# Fitting a minibinder to a helix-turn-helix domain protein

The binder covers a mostly helical surface in the C-terminal half of its target, a DNA-binding, helix-turn-helix domain protein from Methylobacter sp. S3L5C. Nonpolar side chains there lie among charged ones, facing the second and third helices of the 85-residue minibinder.

Target sequence: MKSIETYIEEVKKKLKLATYAQTMQHLGMPRQAWTKIQKGQGVSAKNAIRIASALNIDPAEVLAVSMALQAENNETRNLWLRIAKDYETDHEEAI

Starting binder: SDELKEELLEIKDKYQRRISKRLPSDQPELKREVNEAIRKIAEEILSDDDPGQISESQVRWFRNFFRKLLAEIEDIIRERRRRRR

Folding the sequences together gives this model.
């Protein structure tokens, strides 16, 4: 399963941007949000939608990953991870 | 679009009720976190910071996301029933 950091790396690569600062600016996200993402923090639902739009993928995938990062217990985290994995698998099969 | 915001709130309330009925009482931490997540997701989408961002397609994926969430909860419940046997 991908992380939020990995999704941001994919945006940077897709748009051929030179820096993560430029990538965050493109997404309309503040630079300090990148530092929190590198530390494994989740993102808001609106920022998950912005990331997904840049990648042309279902926002549910990114949101499920973000919710897994925020989960307080293992059962809740596993629920979100199951959702994220199903969307990631469906995306790969559609390709 | 006040109509799309209203529809999103109806979807949130519908799935919160359905999920609350399906979650067993012996998993109060899961029930609490799932219900809080649903409320948080809806509030973040409904934020007035970007009032023009709610569209019919966003409402559709929101409904599909919660439908999938309910399906996964039911799978977890079935898996737990098998283990308790």
């Amino acid at each position: 399963m991908k992380s939020i950091e990995t999704y941001i790396e994919e945006v940077k690569k897709k748009l051929k941007l030179a820096t993560y600062a430029q990538t965050m600016q493109h997404l309309g996200m503040p630079r300090q949000a990148w530092t929190k993402i590198q530390k494994g923090q989740g993102v808001s639902a609106k920022n998950a939608i912005r990331i997904a739009s840049a990648l042309n993928i279902d926002p549910a995938e990114v949101l499920a990953v973000s919710m897994a990062l925020q989960a307080e217990n293992n059962e809740t985290r596993n629920l979100w991870l199951r959702i994220a994995k199903d969307y990631e698998t469906d995306h790969e099969e559609a390709i | 679009s006040d109509e799309l915001k209203e529809e999103l709130l109806e979807i949130k309330d519908k799935y919160q009720r359905r999920i609350s009925k399906r979650l067993p009482s012996d998993q109060p931490e899961l029930k609490r976190e799932v219900n809080e997540a649903i409320r948080k997701i809806a509030e973040e989408i409904l934020s007035d910071d970007d009032p023009g961002q709610i569209s019919e397609s966003q409402v559709r994926w929101f409904r599909n996301f919660f439908r999938k969430l309910l399906a996964e909860i039911e799978d977890i419940i079935r898996e737990r029933r098998r283990r308790r046997r």

All structures and changes in binding come from computation, not measurement. Each trial mutates the parent sequence, meaning the best binder so far, and is compared with it.

## The two ends of helix 2

Q: Binder Leu30 rests on target Glu75 and Thr76, while Asp49 has no steady contact. How would Leu30Met/Asp49Ala fare?

A: Likely better, and both mutations are carried forward. Met30 keeps those contacts and adds target Leu79, while Ala49 stays clear. Methionine's longer reach may explain the gain, though neither mutation is tested alone.

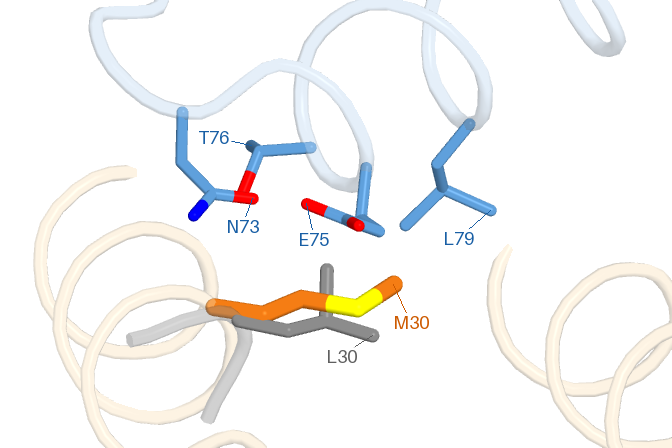
Leu30Met beside target Glu75, Thr76 and Leu79, with the old side chain gray, the new one orange and target residues blue. These views use one predicted model apiece and draw its polar contacts as dashes; the text goes by what most predictions agree on, which may be fewer bonds.

Q: Binder Glu44 touches target Ser44 and hydrogen-bonds to the Ala45 backbone. Is Glu44Val a help, a hindrance or neither?

A: A predicted help, and it joins the parent sequence. Val44 nestles against target Ala45, Lys46 and Ile49. A compact nonpolar group seems to suit this patch enough to outweigh the lost hydrogen bond.

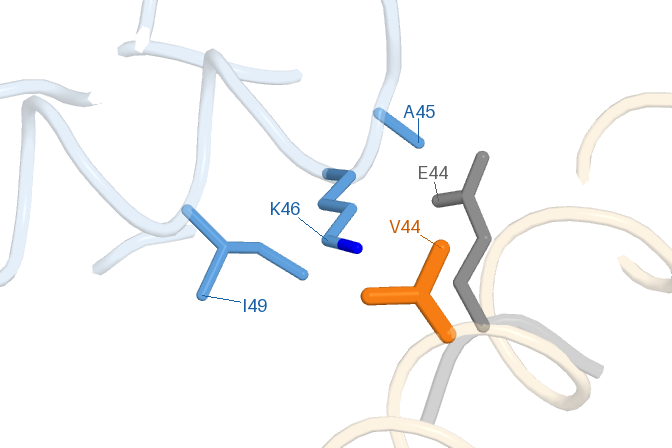
Glu44Val near target Ala45, Lys46 and Ile49, with the old binder overlaid on the new pose.

## Across both contact helices

Q: Binder Glu33 hydrogen-bonds to target Thr76 and the Glu72 backbone, Leu69 touches target Leu79, Trp80 and Ile83, and Glu6 has no steady partner. Does Glu6Lys/Glu33His/Val44Glu/Leu69Ile strengthen or weaken the complex?

A: Neither, by prediction, so the parent stays. His33 hydrogen-bonds to target Trp80, while Glu44 loses target Ile49 and Ile69 loses Leu79. Gains and losses may cancel.

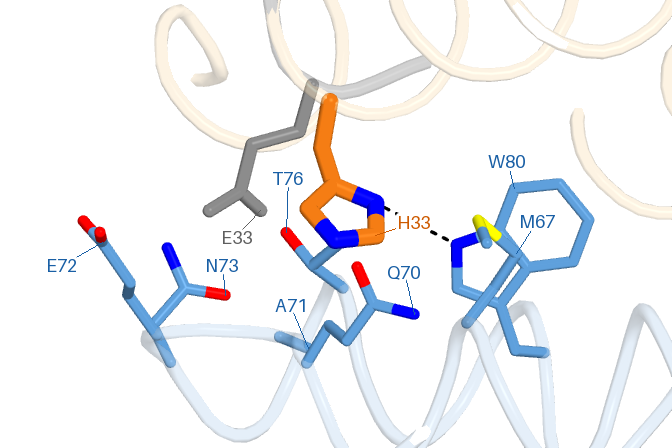
Glu33His among target Met67, Gln70, Ala71, Thr76 and Trp80.

Q: Binder Val34 grazes target Thr76 and Leu79, and Asp48 grazes Lys46. Binder Lys68 lies on target Tyr87, and Ile76 on Leu79 and Arg82. After Val34Leu/Asp48Gln/Lys68Trp/Ile76Val, does the binder attach better?

A: No, it is predicted to attach far less well. Leu34 reaches target Trp80 and Trp68 adds Asp86, but Val76 loses Leu79 and the unchanged binder Leu69 leaves Trp80 and Ile83. Disturbing that central packing may be the cost.

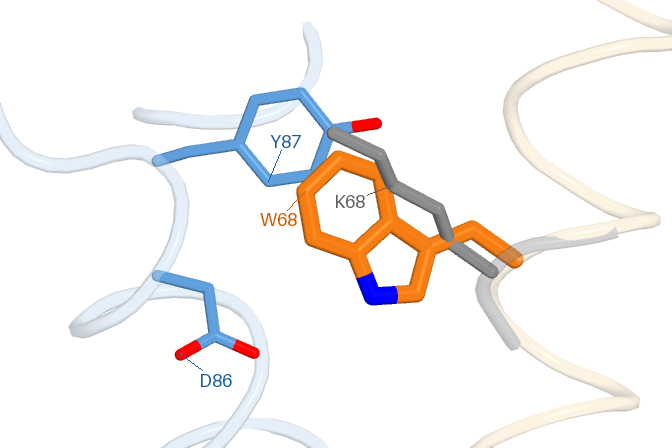
Lys68Trp beside target Asp86 and Tyr87.

Q: Binder Ala37 meets target Met67 and Trp80, and Phe65 meets Ala60. If I introduce Val34Leu/Ala37Met/Val44Trp/Phe65Ile, does binding go down?

A: Yes, it is expected to drop. Leu34, Met37 and Ile65 all touch target Trp80, while Trp44 trades target Lys46 and Ile49 for Ser44 and Met67. Added bulk may crowd the interface. Val34Leu also appears in the previous trial, but its own effect is unknown.

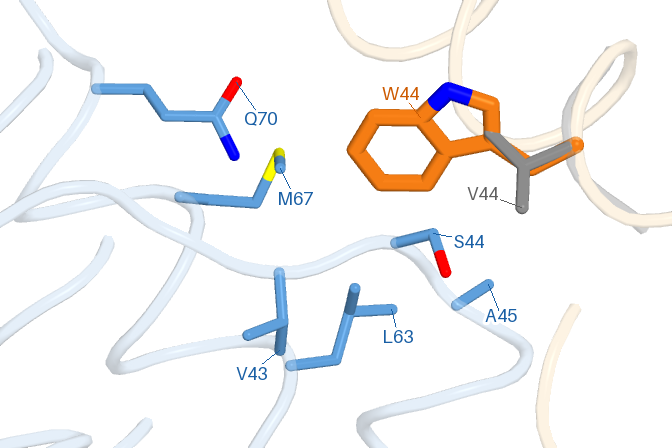
Val44Trp near target Ser44, Ala45 and Met67, with the old binder overlaid on the new pose.

## The loop before helix 2 and the hydrophobic face

Q: Binder Gln27, in a loop, leans on target Glu75, while Gln16 has no steady contact. How would Gln16Ala/Gln27Val fare?

A: Likely on par with the parent, which stays. Val27 still touches target Glu75 and Ala16 remains away, suggesting that neither glutamine is essential.

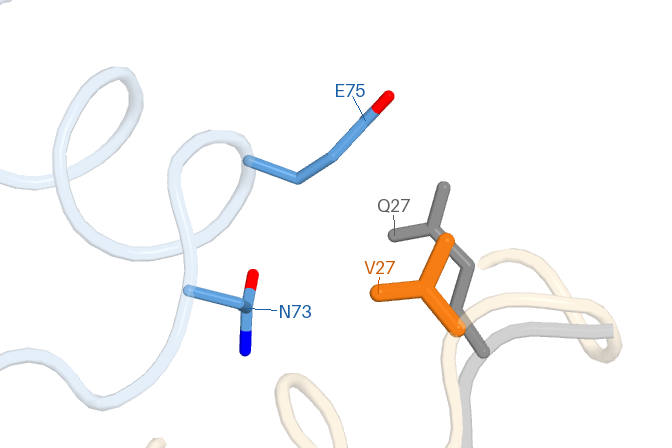
Gln27Val near target Asn73 and Glu75.

Q: Binder Glu79 forms a salt bridge with target Arg82, along the helix from the nonpolar contacts of binder Phe65 and Leu69. What is the verdict on Gln27Asp/Phe65Pro/Leu69Phe/Glu79Arg?

A: A large predicted hindrance, with no reliable placement of the binder. Proline could break helix 3, while Asp27 and Arg79 would face like charges at target Glu75 and Arg82. The causes cannot be separated.

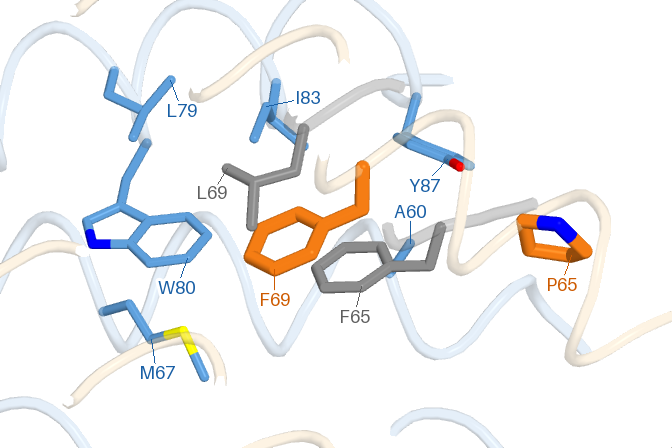
Leu69Phe and Phe65Pro, overlaid on the earlier pose, near target Ala60, Leu79, Trp80 and Ile83.

Q: Binder Trp61 hydrogen-bonds to target Asp58 and covers Pro59, Ala60 and Leu63. Binder Glu29 only brushes target Asn73. Does Glu29Lys/Val34Gln/Ala37Asn/Trp61Gln strengthen or weaken the complex?

A: It weakens the modelled complex greatly, leaving the binder's position uncertain. Three nonpolar side chains turn polar, which plausibly strips hydrophobic packing from both helices.

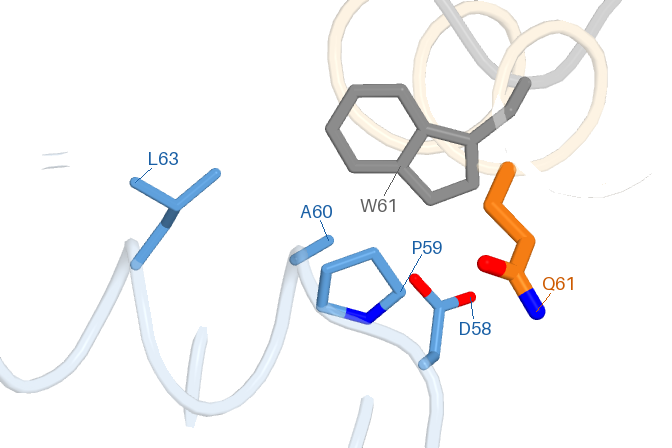
Trp61Gln beside target Asp58, Pro59, Ala60 and Leu63.

Q: Binder Glu72 pairs with target Arg82 and touches Ile83 near Asp86, one turn from binder Leu69. Does Leu69Gln/Glu72Asp attach better?

A: No, far less well by prediction, and no trustworthy arrangement emerges. Glutamine would bring a polar group into a hydrophobic cluster, and the shorter aspartate might miss target Arg82.

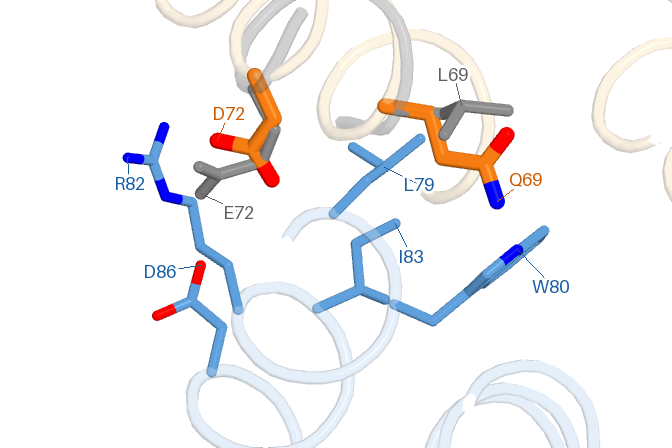
Leu69Gln and Glu72Asp near target Leu79, Trp80, Arg82 and Ile83.

## The polar rim

Q: Binder Glu29 makes only glancing contact with target Asn73. If I introduce Glu29Val, does binding go down?

A: No, predicted binding holds steady, and the parent stays. Val29 sits against target Asn73, but this peripheral contact apparently adds little.

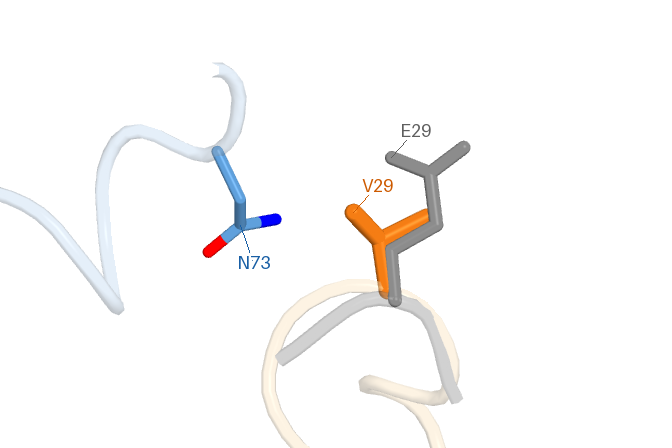
Glu29Val beside target Asn73.

Q: Binder Glu72 has a salt bridge to target Arg82 but a like charge nearby in Asp86. How would Glu72Leu fare?

A: Likely worse than the parent. Leu72 retains only target Ile83, and binder Glu33 loses its hydrogen bond to Thr76. A site flanked by charges probably prefers a side chain capable of polar bonds.

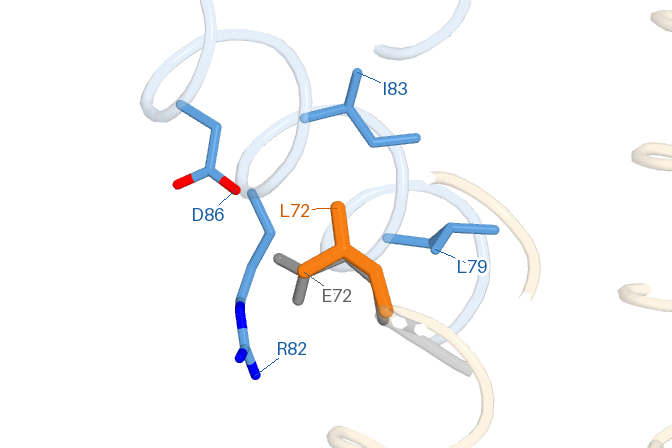
Glu72Leu among target Arg82, Ile83 and Asp86.

Q: Binder Glu33 bonds to target Thr76 and the backbone of Glu72, close to that residue's negative charge. Does Glu33Gln help or hinder?

A: Neither, in the prediction, and it is not kept. Gln33 avoids the repulsion and hydrogen-bonds to target Trp80 and the Met67 backbone instead, seemingly an even exchange.

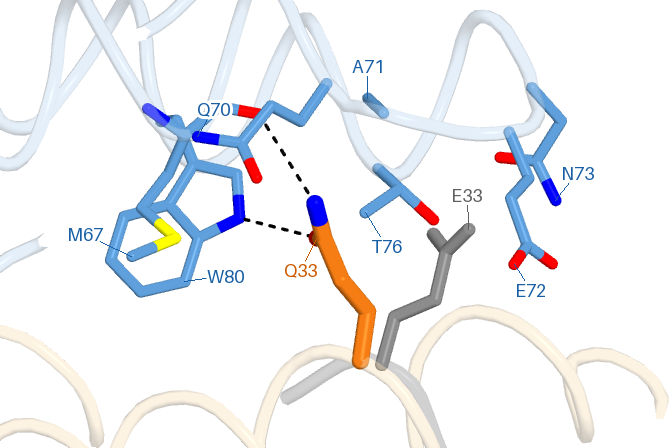
Glu33Gln among target Met67, Glu72, Thr76 and Trp80.

Q: Binder Val34 skims target Thr76 and Leu79, and binder Asp75 skims Arg82. Does Val34Ile/Asp75Asn strengthen or weaken the complex?

A: It is computed to do neither, so the parent stays. Ile34 settles on target Leu79, while Asn75 remains marginal. The charge at binder position 75 looks dispensable.

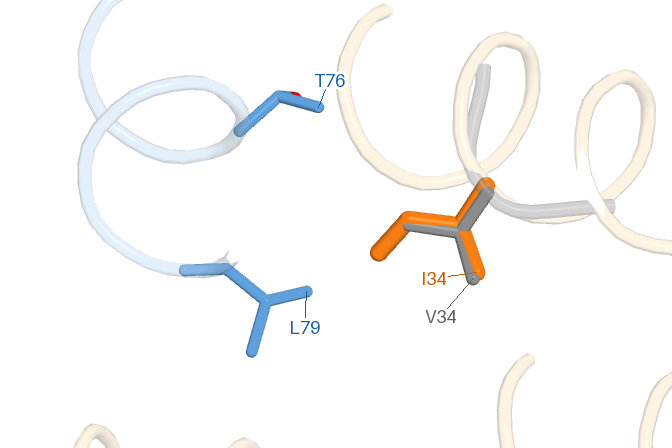
Val34Ile near target Thr76 and Leu79.

## Along the target helix bearing Leu79 and Trp80

Q: Binder Gln27 touches target Glu75, Glu33 bonds to Thr76, Ile76 rests on Leu79 and Arg82, and Lys40 has no steady partner. Does Gln27Phe/Glu33Gln/Lys40Glu/Ile76Met attach better?

A: Yes, it is predicted to, and all four are carried forward. Phe27 lies on target Glu75, Gln33 bonds to Trp80 and the Met67 backbone, and Met76 just brushes Arg82. Glu40 gains a hydrogen bond to the target Ala45 backbone, a possible contributor. Since Glu33Gln alone changes little, the gain probably needs some of the others.

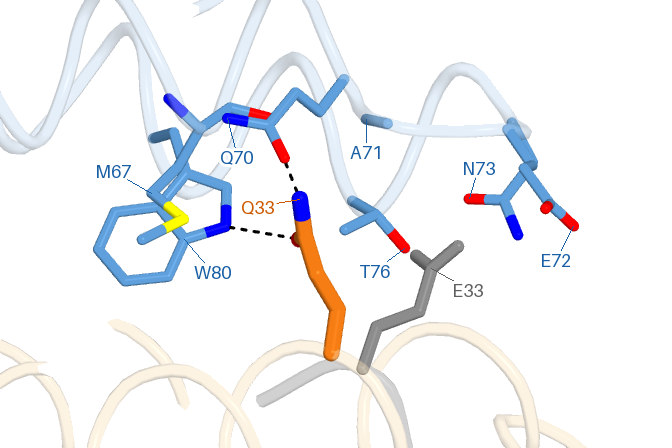
Glu33Gln with target Met67, Glu72, Thr76 and Trp80.

Q: Binder Phe27 touches target Glu75 and Glu29 touches Glu72. Binder Phe65 now spans target Ala60, Trp80 and Tyr87, and Ile73 meets Leu79. With Phe27Val/Glu29His/Phe65Thr/Ile73Phe, does binding go down?

A: Yes, predicted binding drops sharply, with no dependable bound structure. Valine at 27 is tolerated in an earlier parent, so likelier causes are lost aromatic packing at 65 or crowding at 73.

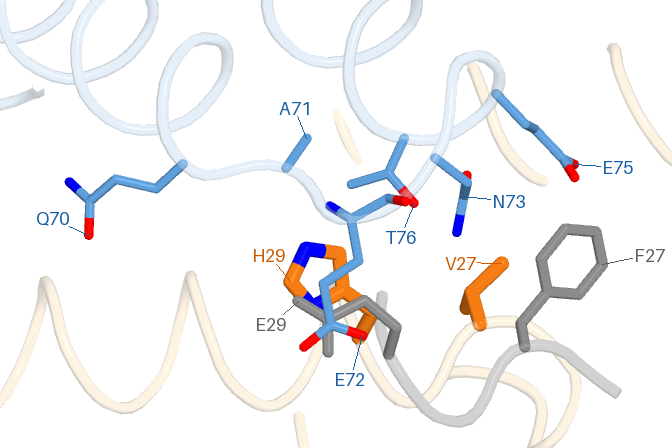
Glu29His and Phe27Val near target Glu72, Asn73 and Glu75.

Q: Binder Gln33, Ala37 and Leu69 all contact target Trp80, and Ile73 contacts Leu79. How would Gln33Leu/Ala37Arg/Leu69Pro/Ile73Gln fare?

A: Likely far worse, with no convincing docking. Arginine may not fit alanine's space, proline could kink helix 3, and Gln73 would put a polar group against target Leu79.

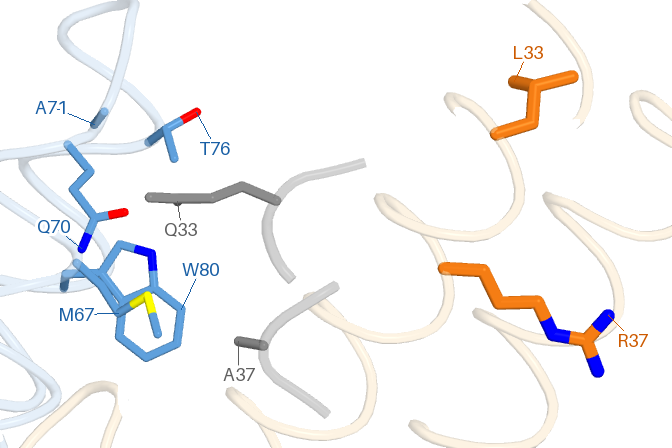
Gln33Leu and Ala37Arg, overlaid on the earlier pose, near target Met67, Thr76 and Trp80.

Q: Binder Glu29 sits near the like charge of target Glu72. Binder Glu72 pairs with target Arg82, Ile73 touches Leu79, and Ala71 has no steady contact. What is the verdict on Glu29Val/Ala71Glu/Glu72His/Ile73Val?

A: A predicted help, and all four are kept. Val29 moves to target Asn73, Val73 retains Leu79, and Glu71 has no steady partner. His72 lies against target Arg82 and hydrogen-bonds to Asp86, which may replace the salt bridge in a way leucine cannot. The credit cannot be assigned to one mutation.

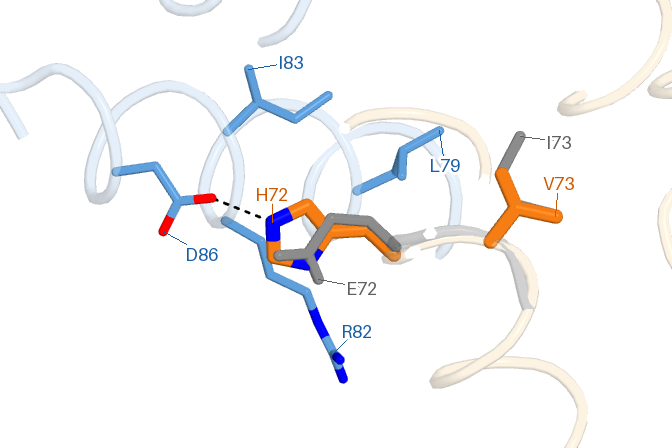
Glu72His and Ile73Val near target Leu79, Arg82 and Asp86.

## What the target asks of a binder

This last design is the best overall, with a confidently modelled interface and far better predicted binding than the start.

Final binder: SDELKEELLEIKDKYQRRISKRLPSDFPVMKRQVNEAIREIAEVILSDADPGQISESQVRWFRNFFRKLLEHVEDMIRERRRRRR

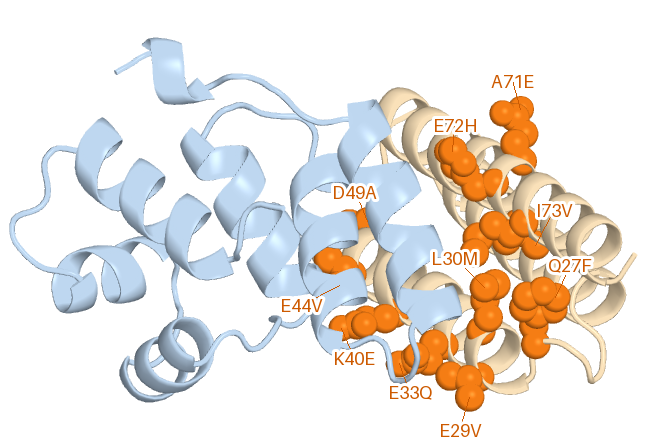
The final complex, with the target pale blue, the binder pale orange and side chains that differ from the start as orange spheres.

The predictions favor a hydrophobic center: binder Trp61 over target Pro59, Ala60 and Leu63, Phe65 and Leu69 against Trp80 and Ile83, and a small Ala37 facing Met67 and Trp80. Aliphatic side chains at binder positions 30 and 73 cover target Leu79, and compact Val44 suits Ala45, Lys46 and Ile49.

Around that center they favor polar partners: binder Glu40 at the target Ala45 backbone, His72 or Glu72 beside Arg82 and Asp86, and Glu79 opposite Arg82. Binder positions 27, 29 and 33 accept several chemistries.

Leucine at binder position 72 is disfavored on its own. On the evidence of combined mutations, the predictions also argue against proline in helix 3, polar replacements in the hydrophobic center, and extra bulk at binder positions 37 and 44.